Designing a nanobody against a STAS domain-containing protein

The target is a STAS domain-containing protein from Actinomycetota: MNVIESAIGGVPLVVVEGDLDYSSKQEARDAVGEIFQGPFPPTSLLFDLTDCTFLDSGGLGVLLYALAQLPDHGWLGIIGASAGTNRVLTYTGFLDHERVRFFSSRSDAAATLAREKKLLQTRDRERMK

The starting binder is this nanobody, numbered sequentially along its chain: QVQLVESGGGSVQAGGSLRLSCAASGVTGSIGFMGWFRQAPGKQREFVAAIDWSYGDTYYADSVKGRFTITRDNAKNTMYLQMDSLKPEDTAVYYCNALVGDGSRDEAVYWGQGTQVTVSS

Folding the sequences together gives this model.
Amino acid sequence: MNVIESAIGGVPLVVVEGDLDYSSKQEARDAVGEIFQGPFPPTSLLFDLTDCTFLDSGGLGVLLYALAQLPDHGWLGIIGASAGTNRVLTYTGFLDHERVRFFSSRSDAAATLAREKKLLQTRDRERMK
Amino acid sequence: QVQLVESGGGSVQAGGSLRLSCAASGVTGSIGFMGWFRQAPGKQREFVAAIDWSYGDTYYADSVKGRFTITRDNAKNTMYLQMDSLKPEDTAVYYCNALVGDGSRDEAVYWGQGTQVTVSS
Repeated sequence: MNVIESAIGGVPLVVVEGDLDYSSKQEARDAVGEIFQGPFPPTSLLFDLTDCTFLDSGGLGVLLYALAQLPDHGWLGIIGASAGTNRVLTYTGFLDHERVRFFSSRSDAAATLAREKKLLQTRDRERMK
Repeated sequence: QVQLVESGGGSVQAGGSLRLSCAASGVTGSIGFMGWFRQAPGKQREFVAAIDWSYGDTYYADSVKGRFTITRDNAKNTMYLQMDSLKPEDTAVYYCNALVGDGSRDEAVYWGQGTQVTVSS
């Protein structure tokens, strides 16, 4: 599993390649922990699962750990959930989690976050009249 | 043969409390997740709460957050749902489920038979 320090719309991005499961969960959990131990822990975090070949409940536990590290107003974004990863997400109810957002692609995430940033900037300019 | 048995359902007045239990028997592999879902008459089954069995992390549907608490007893393979400040809208059949590994990459999904919770105004 690779942790890539990248960003989409100012939100840090973790890229998962291969399996995120019981056998890889500790390595993945440690990598997430390192992100939050830095001097500027993020308020929101993206996981790109596009190249994730297998996700089970062990792997979902890593996503929950990441979400637990985020502040209450923060969110966890999931990019590229597949039919293979959707089984565990469905039967655990993770698809309905209020602080979890789903994006079909990095492009979808980037476009969505850019629109939200513009809306906030417009509201800030109106407030500063 | 994994079997899940819910208990603790019943009738209470609004503002009351109930505690549900879900006991898993016949587990030869490892429990990955357990959770609660509910279904009111004429509605689709909806998520209520879940717990990661390894790390104990929990999460809740918006409608129950702050009122319901999920806990576990690893030694008994039993999950609990403490339901406080109950509302008539919480009236439903409550189902537990579990994702259980058997040493293969696939996890099996098991469901209980359900227990009725009725909250009168």

Every structure and binding outcome here comes from computation, not experiment.

If we introduce E107H and V109I, should we expect the binder to improve? Result: No, expect a steep decline. In the binder's CDR3 loop, Glu107 hydrogen-bonds to the side chain and backbone of target Ser57, while Val109 rests against target Tyr91. The candidate has no reliable pose. Histidine may be a poor substitute for a carboxylate that accepts several hydrogen bonds, though either mutation could be responsible.

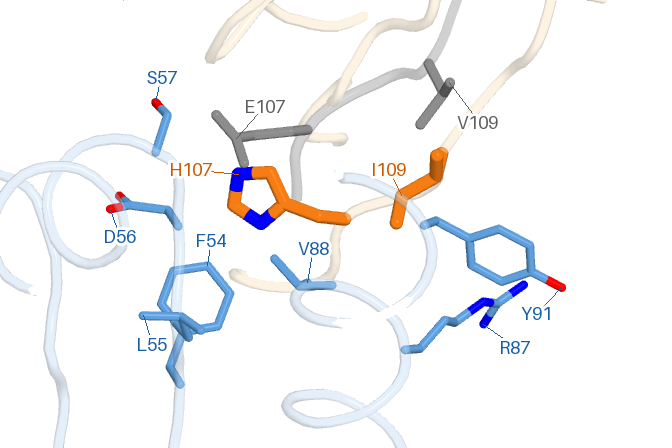
E107H and V109I near target Ser57, Arg87 and Tyr91, with old side chains in gray, new ones in orange and target residues in blue. Only one of the repeated predictions is pictured each time, with dashes for its possible hydrogen bonds; the discussion ignores those that don't recur across predictions.

True or false: the D52T and R105Y candidate is predicted to outperform the baseline, our best design so far. Result: False, it falls far behind. Binder Asp52, in CDR2, only grazes target Gly61, but Arg105, in CDR3, forms a salt bridge with target Asp19 and lies against target Phe54. No dependable pose emerges, perhaps because tyrosine cannot supply that positive charge.

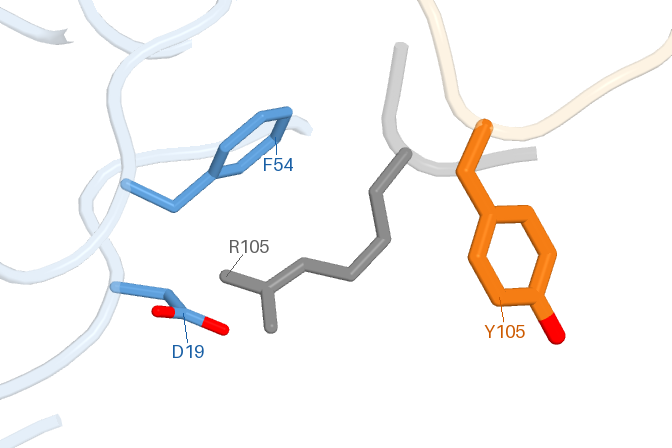
R105Y beside target Asp19 and Phe54.

With Y55D and E107K, is the binder predicted to hold the target as well as before? Result: No, far less well. Binder Tyr55, in CDR2, packs against target Lys25 and Arg29. Aspartate could suit those basic neighbours, but lysine at binder position 107 cannot accept hydrogen bonds from target Ser57 as glutamate does. The model cannot place this candidate with confidence.

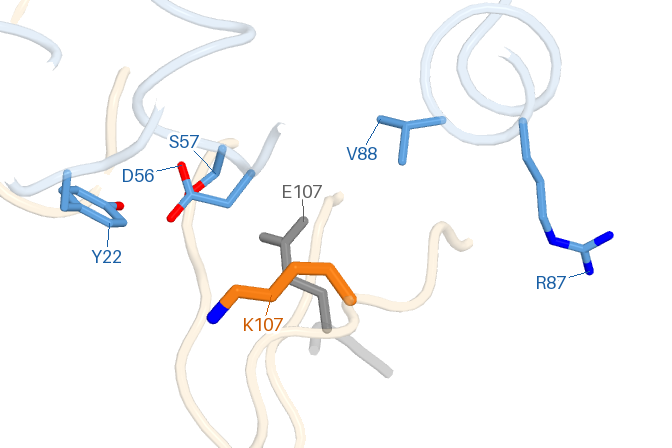
E107K near target Asp56 and Ser57.

Should we expect L99P and E107N to improve binding? Result: No, expect a decline. In CDR3, binder Leu99 touches target Val88 and Thr92; proline keeps Thr92 and makes a backbone hydrogen bond to target Ser57. The shorter Asn107 merely rests against target Asp56, losing the glutamate's hydrogen bonds, which the proline probably does not make up for.

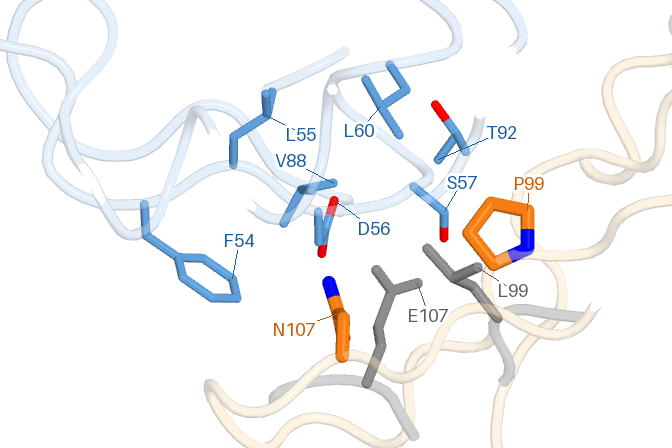
L99P and E107N near target Asp56, Ser57, Val88 and Thr92.

True or false: R105G with E107Q should outperform the baseline. Result: False, it is predicted to do far worse. Glycine removes the binder side chain that pairs with target Asp19, and glutamine neutralizes the one that bonds to target Ser57. Disturbing both contacts may be why no convincing pose is found.

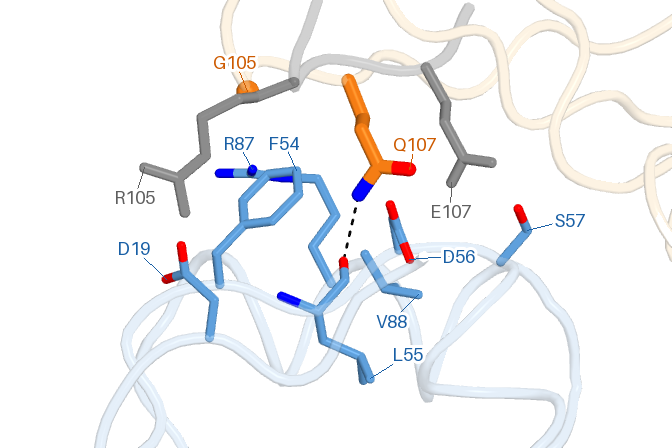
R105G and E107Q near target Asp19, Phe54 and Ser57.

Does the modelled binder hold on as well with I31D and E107K? Result: No, its predicted hold is far weaker. Binder Ile31, in CDR1, has no lasting target contact, and the candidate's pose is uncertain. E107K has now accompanied two large losses, casting suspicion on a lysine facing target Ser57. All the mutations so far are discarded.

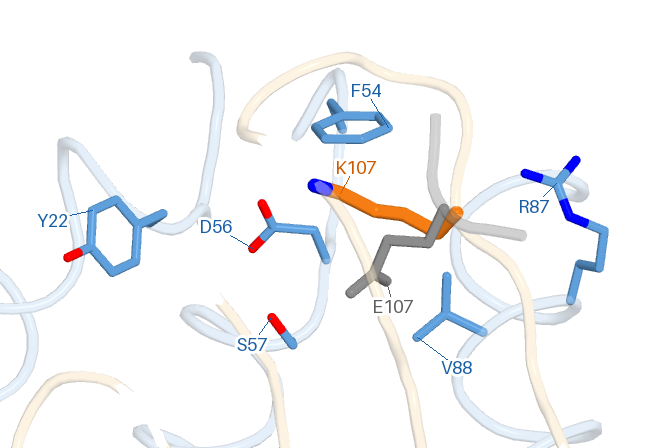
E107K among target Phe54, Asp56 and Ser57.

If we introduce G101E and E107Q, should we expect improvement? Result: Yes, a large improvement is expected. Binder Gly101, in CDR3, has no persistent contact, but in a shifted pose Glu101 hydrogen-bonds to both the side chain and backbone of target Ser57, despite the like charge of target Asp56 nearby. Binder Gln107 now lies against target Phe54 and bonds to the backbone of target Leu55.

The new glutamate seems to take over the old one's job, freeing position 107 for another. That could explain why E107Q fares differently here, although its earlier partner also removed Arg105. Both mutations enter the baseline.

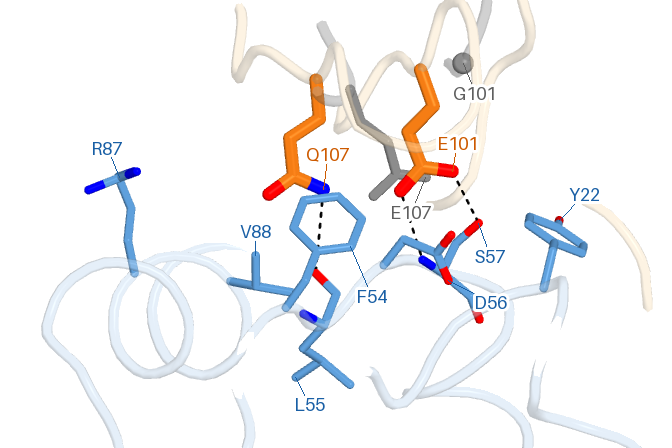
G101E and E107Q beside target Phe54, Leu55, Asp56 and Ser57.

True or false: F33W with V109Q is predicted to beat this baseline. Result: False, it does far worse. Binder Phe33, in CDR1, sits against target Ser57, Leu60, Leu64 and Thr92, and binder Val109 against target Tyr91. No trustworthy pose remains. Tryptophan may crowd the largely hydrophobic patch, or polar glutamine may suit the tyrosine ring poorly.

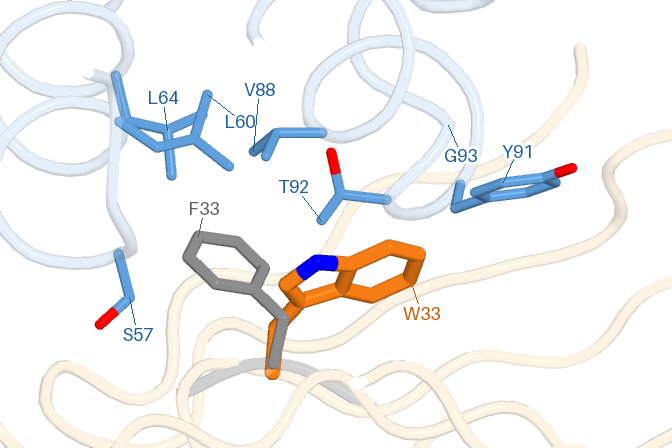
F33W laid onto the earlier design's pose, near target Ser57, Leu60, Leu64 and Thr92.

Is the F33L and Y55E candidate expected to hold on as well as before? Result: Yes, and even better. The smaller binder Leu33 still contacts target Ser57 and Leu60 and adds a backbone hydrogen bond to Ser57. Binder Tyr55 only brushes target Lys25 in the baseline, whereas Glu55 forms a salt bridge with it and leans on target Tyr22. The pose shifts again, pairing the binder's framework Arg45 with target Asp96. Better fit and complementary charge may both contribute, and both mutations are carried forward.

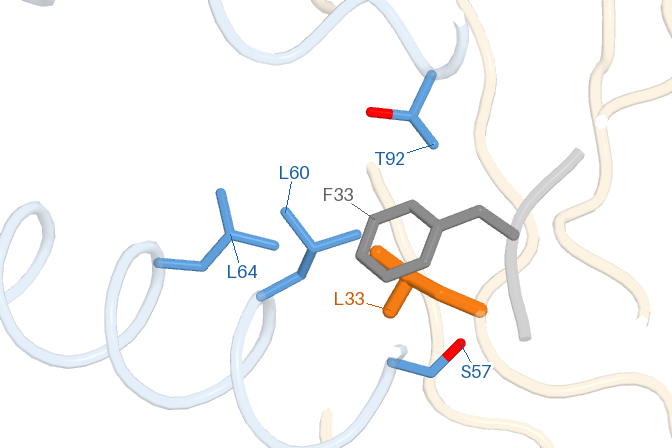
F33L beside target Ser57, Leu60, Leu64 and Thr92.

Should we expect a gain from R105M and V109I? Result: No, expect a decline. Binder Arg105 now bridges both Asp19 and Asp21 of the target, while neutral methionine finds no stable contact. Binder Ile109 keeps target Thr92 but loses Tyr91, whose backbone also loses a hydrogen bond from binder Trp111. New packing on target Phe94 apparently does not offset these losses.

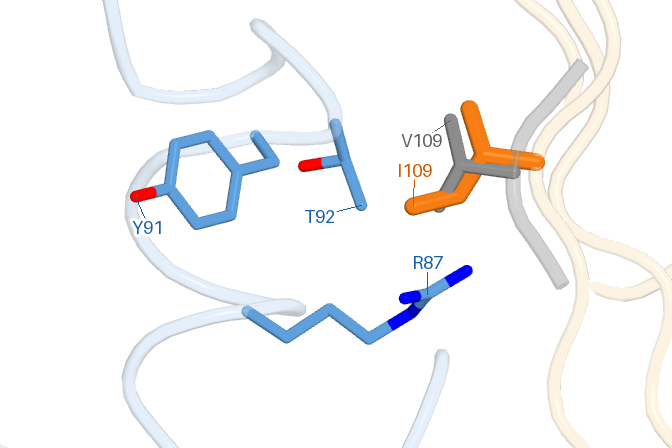
V109I near target Tyr91 and Thr92.

True or false: S54A with R105G should outperform the baseline. Result: False, it is predicted to underperform. Binder Ser54, in CDR2, hardly reaches target Tyr22, so alanine gives up little. Gly105 loses both salt bridges and only skims target Phe54, making it the likelier cause.

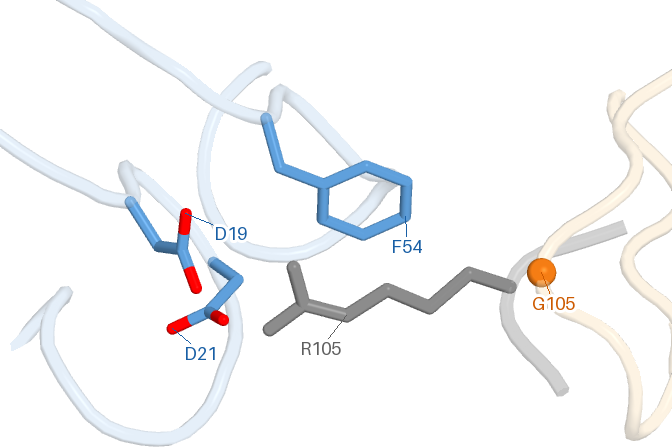
R105G beside target Asp19, Asp21 and Phe54.

With G32K and L33Y, does the predicted hold stay as strong? Result: No, it weakens sharply. In CDR1, binder Gly32 grazes target Tyr22 and Ser57, and Leu33 nestles against target Ser57 and Leu60. The candidate cannot be placed reliably. Both replacements add bulk, so crowding is plausible, as it is with tryptophan at position 33.

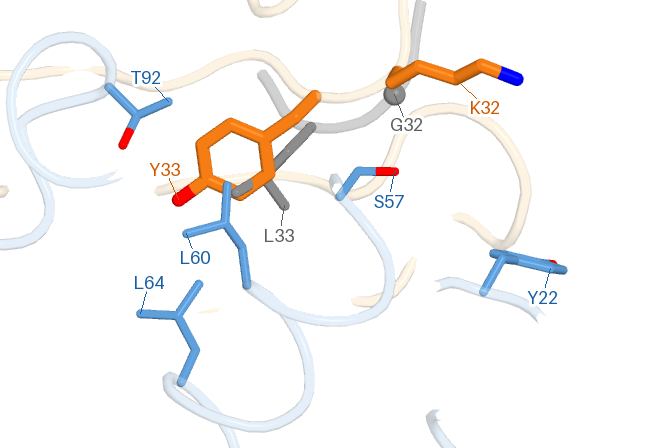
G32K and L33Y near target Tyr22, Ser57 and Leu60.

If we introduce Y59D and R105Y, should we expect the binder to improve? Result: No, expect a large decline. Binder Tyr59, in CDR2, covers Gly61, Leu64 and Tyr65 of a target helix. Aspartate keeps Leu64 and gains a hydrogen bond to target His97 and a salt bridge to target Arg99. Binder Tyr105 retains target Phe54 but cannot pair with the two aspartates. The new polar contacts seem not to repay the lost aromatic packing and salt bridges.

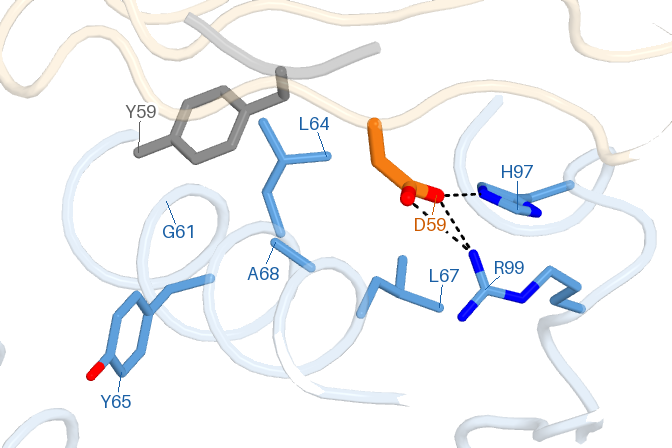
Y59D near target Leu64, Tyr65, His97 and Arg99.

True or false: A50M with L99H is predicted to outperform the baseline. Result: False, the two roughly tie. In CDR2, binder Met50 packs against target Leu64, which alanine scarcely reaches. Binder His99 keeps leucine's contacts with target Ser57 and Thr92 and adds Asp56. However, binder Leu33 and Asp52 lose their hydrogen bonds to target Ser57 and Tyr22, respectively. Gains and losses may cancel, and the baseline stays.

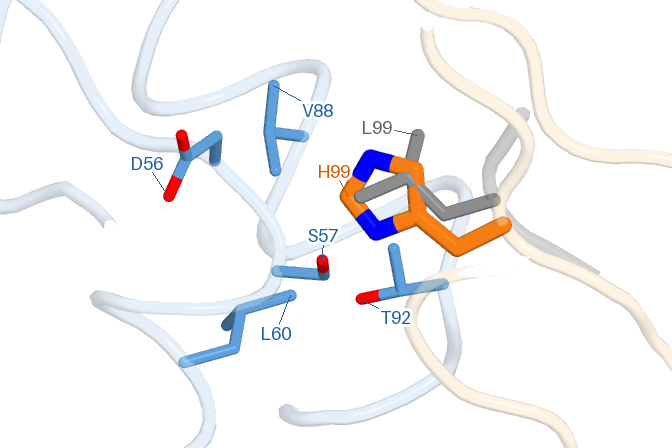
L99H beside target Asp56, Ser57 and Thr92.

Is the D52A and N97Y candidate predicted to hold on as well as before? Result: No, much less well. Binder Asp52 hydrogen-bonds to target Tyr22, and Asn97, in CDR3, to the backbone of target Thr92. Both bonds vanish, with Ala52 only brushing target Tyr22 and Tyr97 only brushing target Leu64. Binder Leu33 also loses its hold on target Ser57 and Leu60, suggesting a wider disturbance.

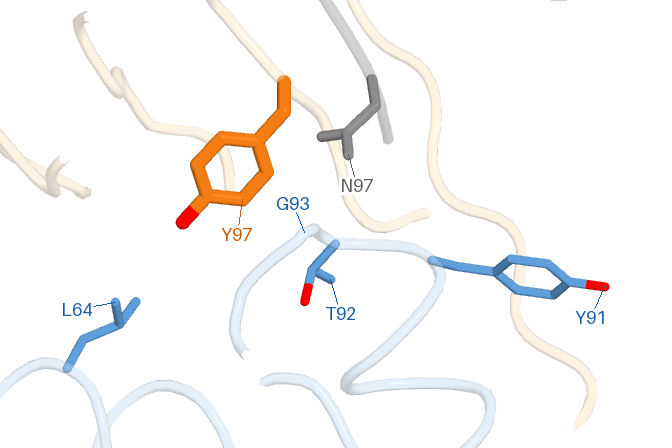
N97Y near target Leu64 and Thr92.

Should we expect D52T and E101Y to improve binding? Result: No, expect no meaningful change. Binder Thr52 gives up the bond to target Tyr22. Binder Tyr101 packs against that residue, preserves the hydrogen bonds to target Ser57 and bonds to target Asp56 without glutamate's charge repulsion. Position 101 thus appears to need hydrogen bonding more than negative charge. Neither mutation is kept.

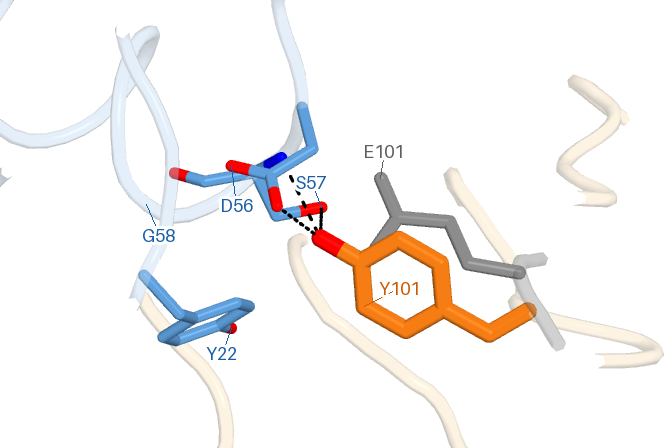
E101Y beside target Tyr22, Asp56 and Ser57.

True or false: D52E with S54A should outperform the baseline. Result: True, it is predicted to bind better. One carbon longer than aspartate, binder Glu52 trades the bond to target Tyr22 for a salt bridge with target Lys25 and packs against target Gly61. Binder Ala54 makes no sustained contact. The glutamate's reach is the likelier explanation, though it is never tested alone. Both mutations are kept.

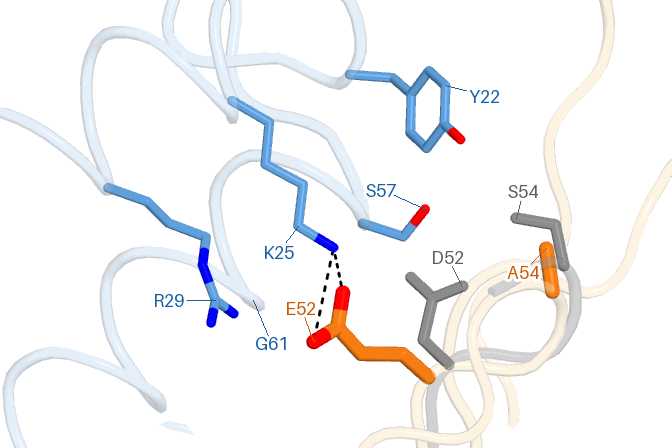
D52E and S54A near target Tyr22, Lys25 and Gly61.

This last candidate is the best overall, carrying F33L, D52E, S54A, Y55E, G101E and E107Q. It has a confidently modelled interface and is predicted to bind far better than the starting nanobody.

Final sequence: QVQLVESGGGSVQAGGSLRLSCAASGVTGSIGLMGWFRQAPGKQREFVAAIEWAEGDTYYADSVKGRFTITRDNAKNTMYLQMDSLKPEDTAVYYCNALVEDGSRDQAVYWGQGTQVTVSS

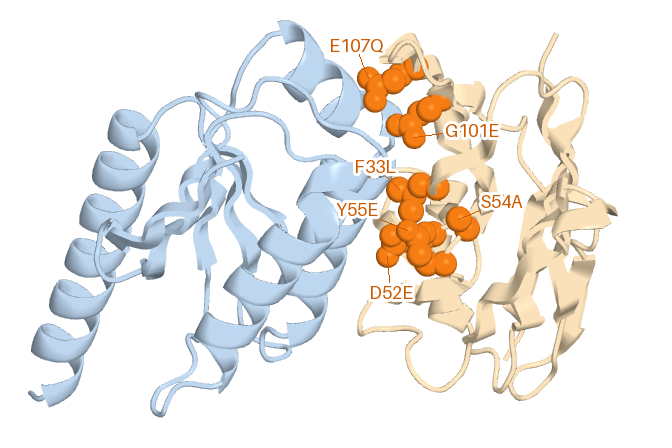
The whole final complex, with the target in pale blue, the binder in pale orange and side chains that differ from the start as orange spheres.

What does this target want? The predictions favor a hydrogen-bonding partner for its Ser57, supplied by glutamate or tyrosine at binder position 101, with binder Gln107 bonding to the nearby backbone of target Leu55. They favor complementary charge: binder Arg105 at target Asp19 and Asp21, binder Glu52 and Glu55 at target Lys25, binder Asp57 at target Arg29, and binder Arg45 at target Asp96. The target's helices suit moderate hydrophobic side chains at binder positions 33 and 109 and an aromatic one at 59, while binder Asn97 bonds to the backbone of target Thr92.

The predictions argue against leaving target Ser57 without its side-chain partner, removing the binder's charge at 105, placing tryptophan or tyrosine at 33, or putting a bulky ring at 97. Because every candidate carries two mutations, these preferences remain inferences.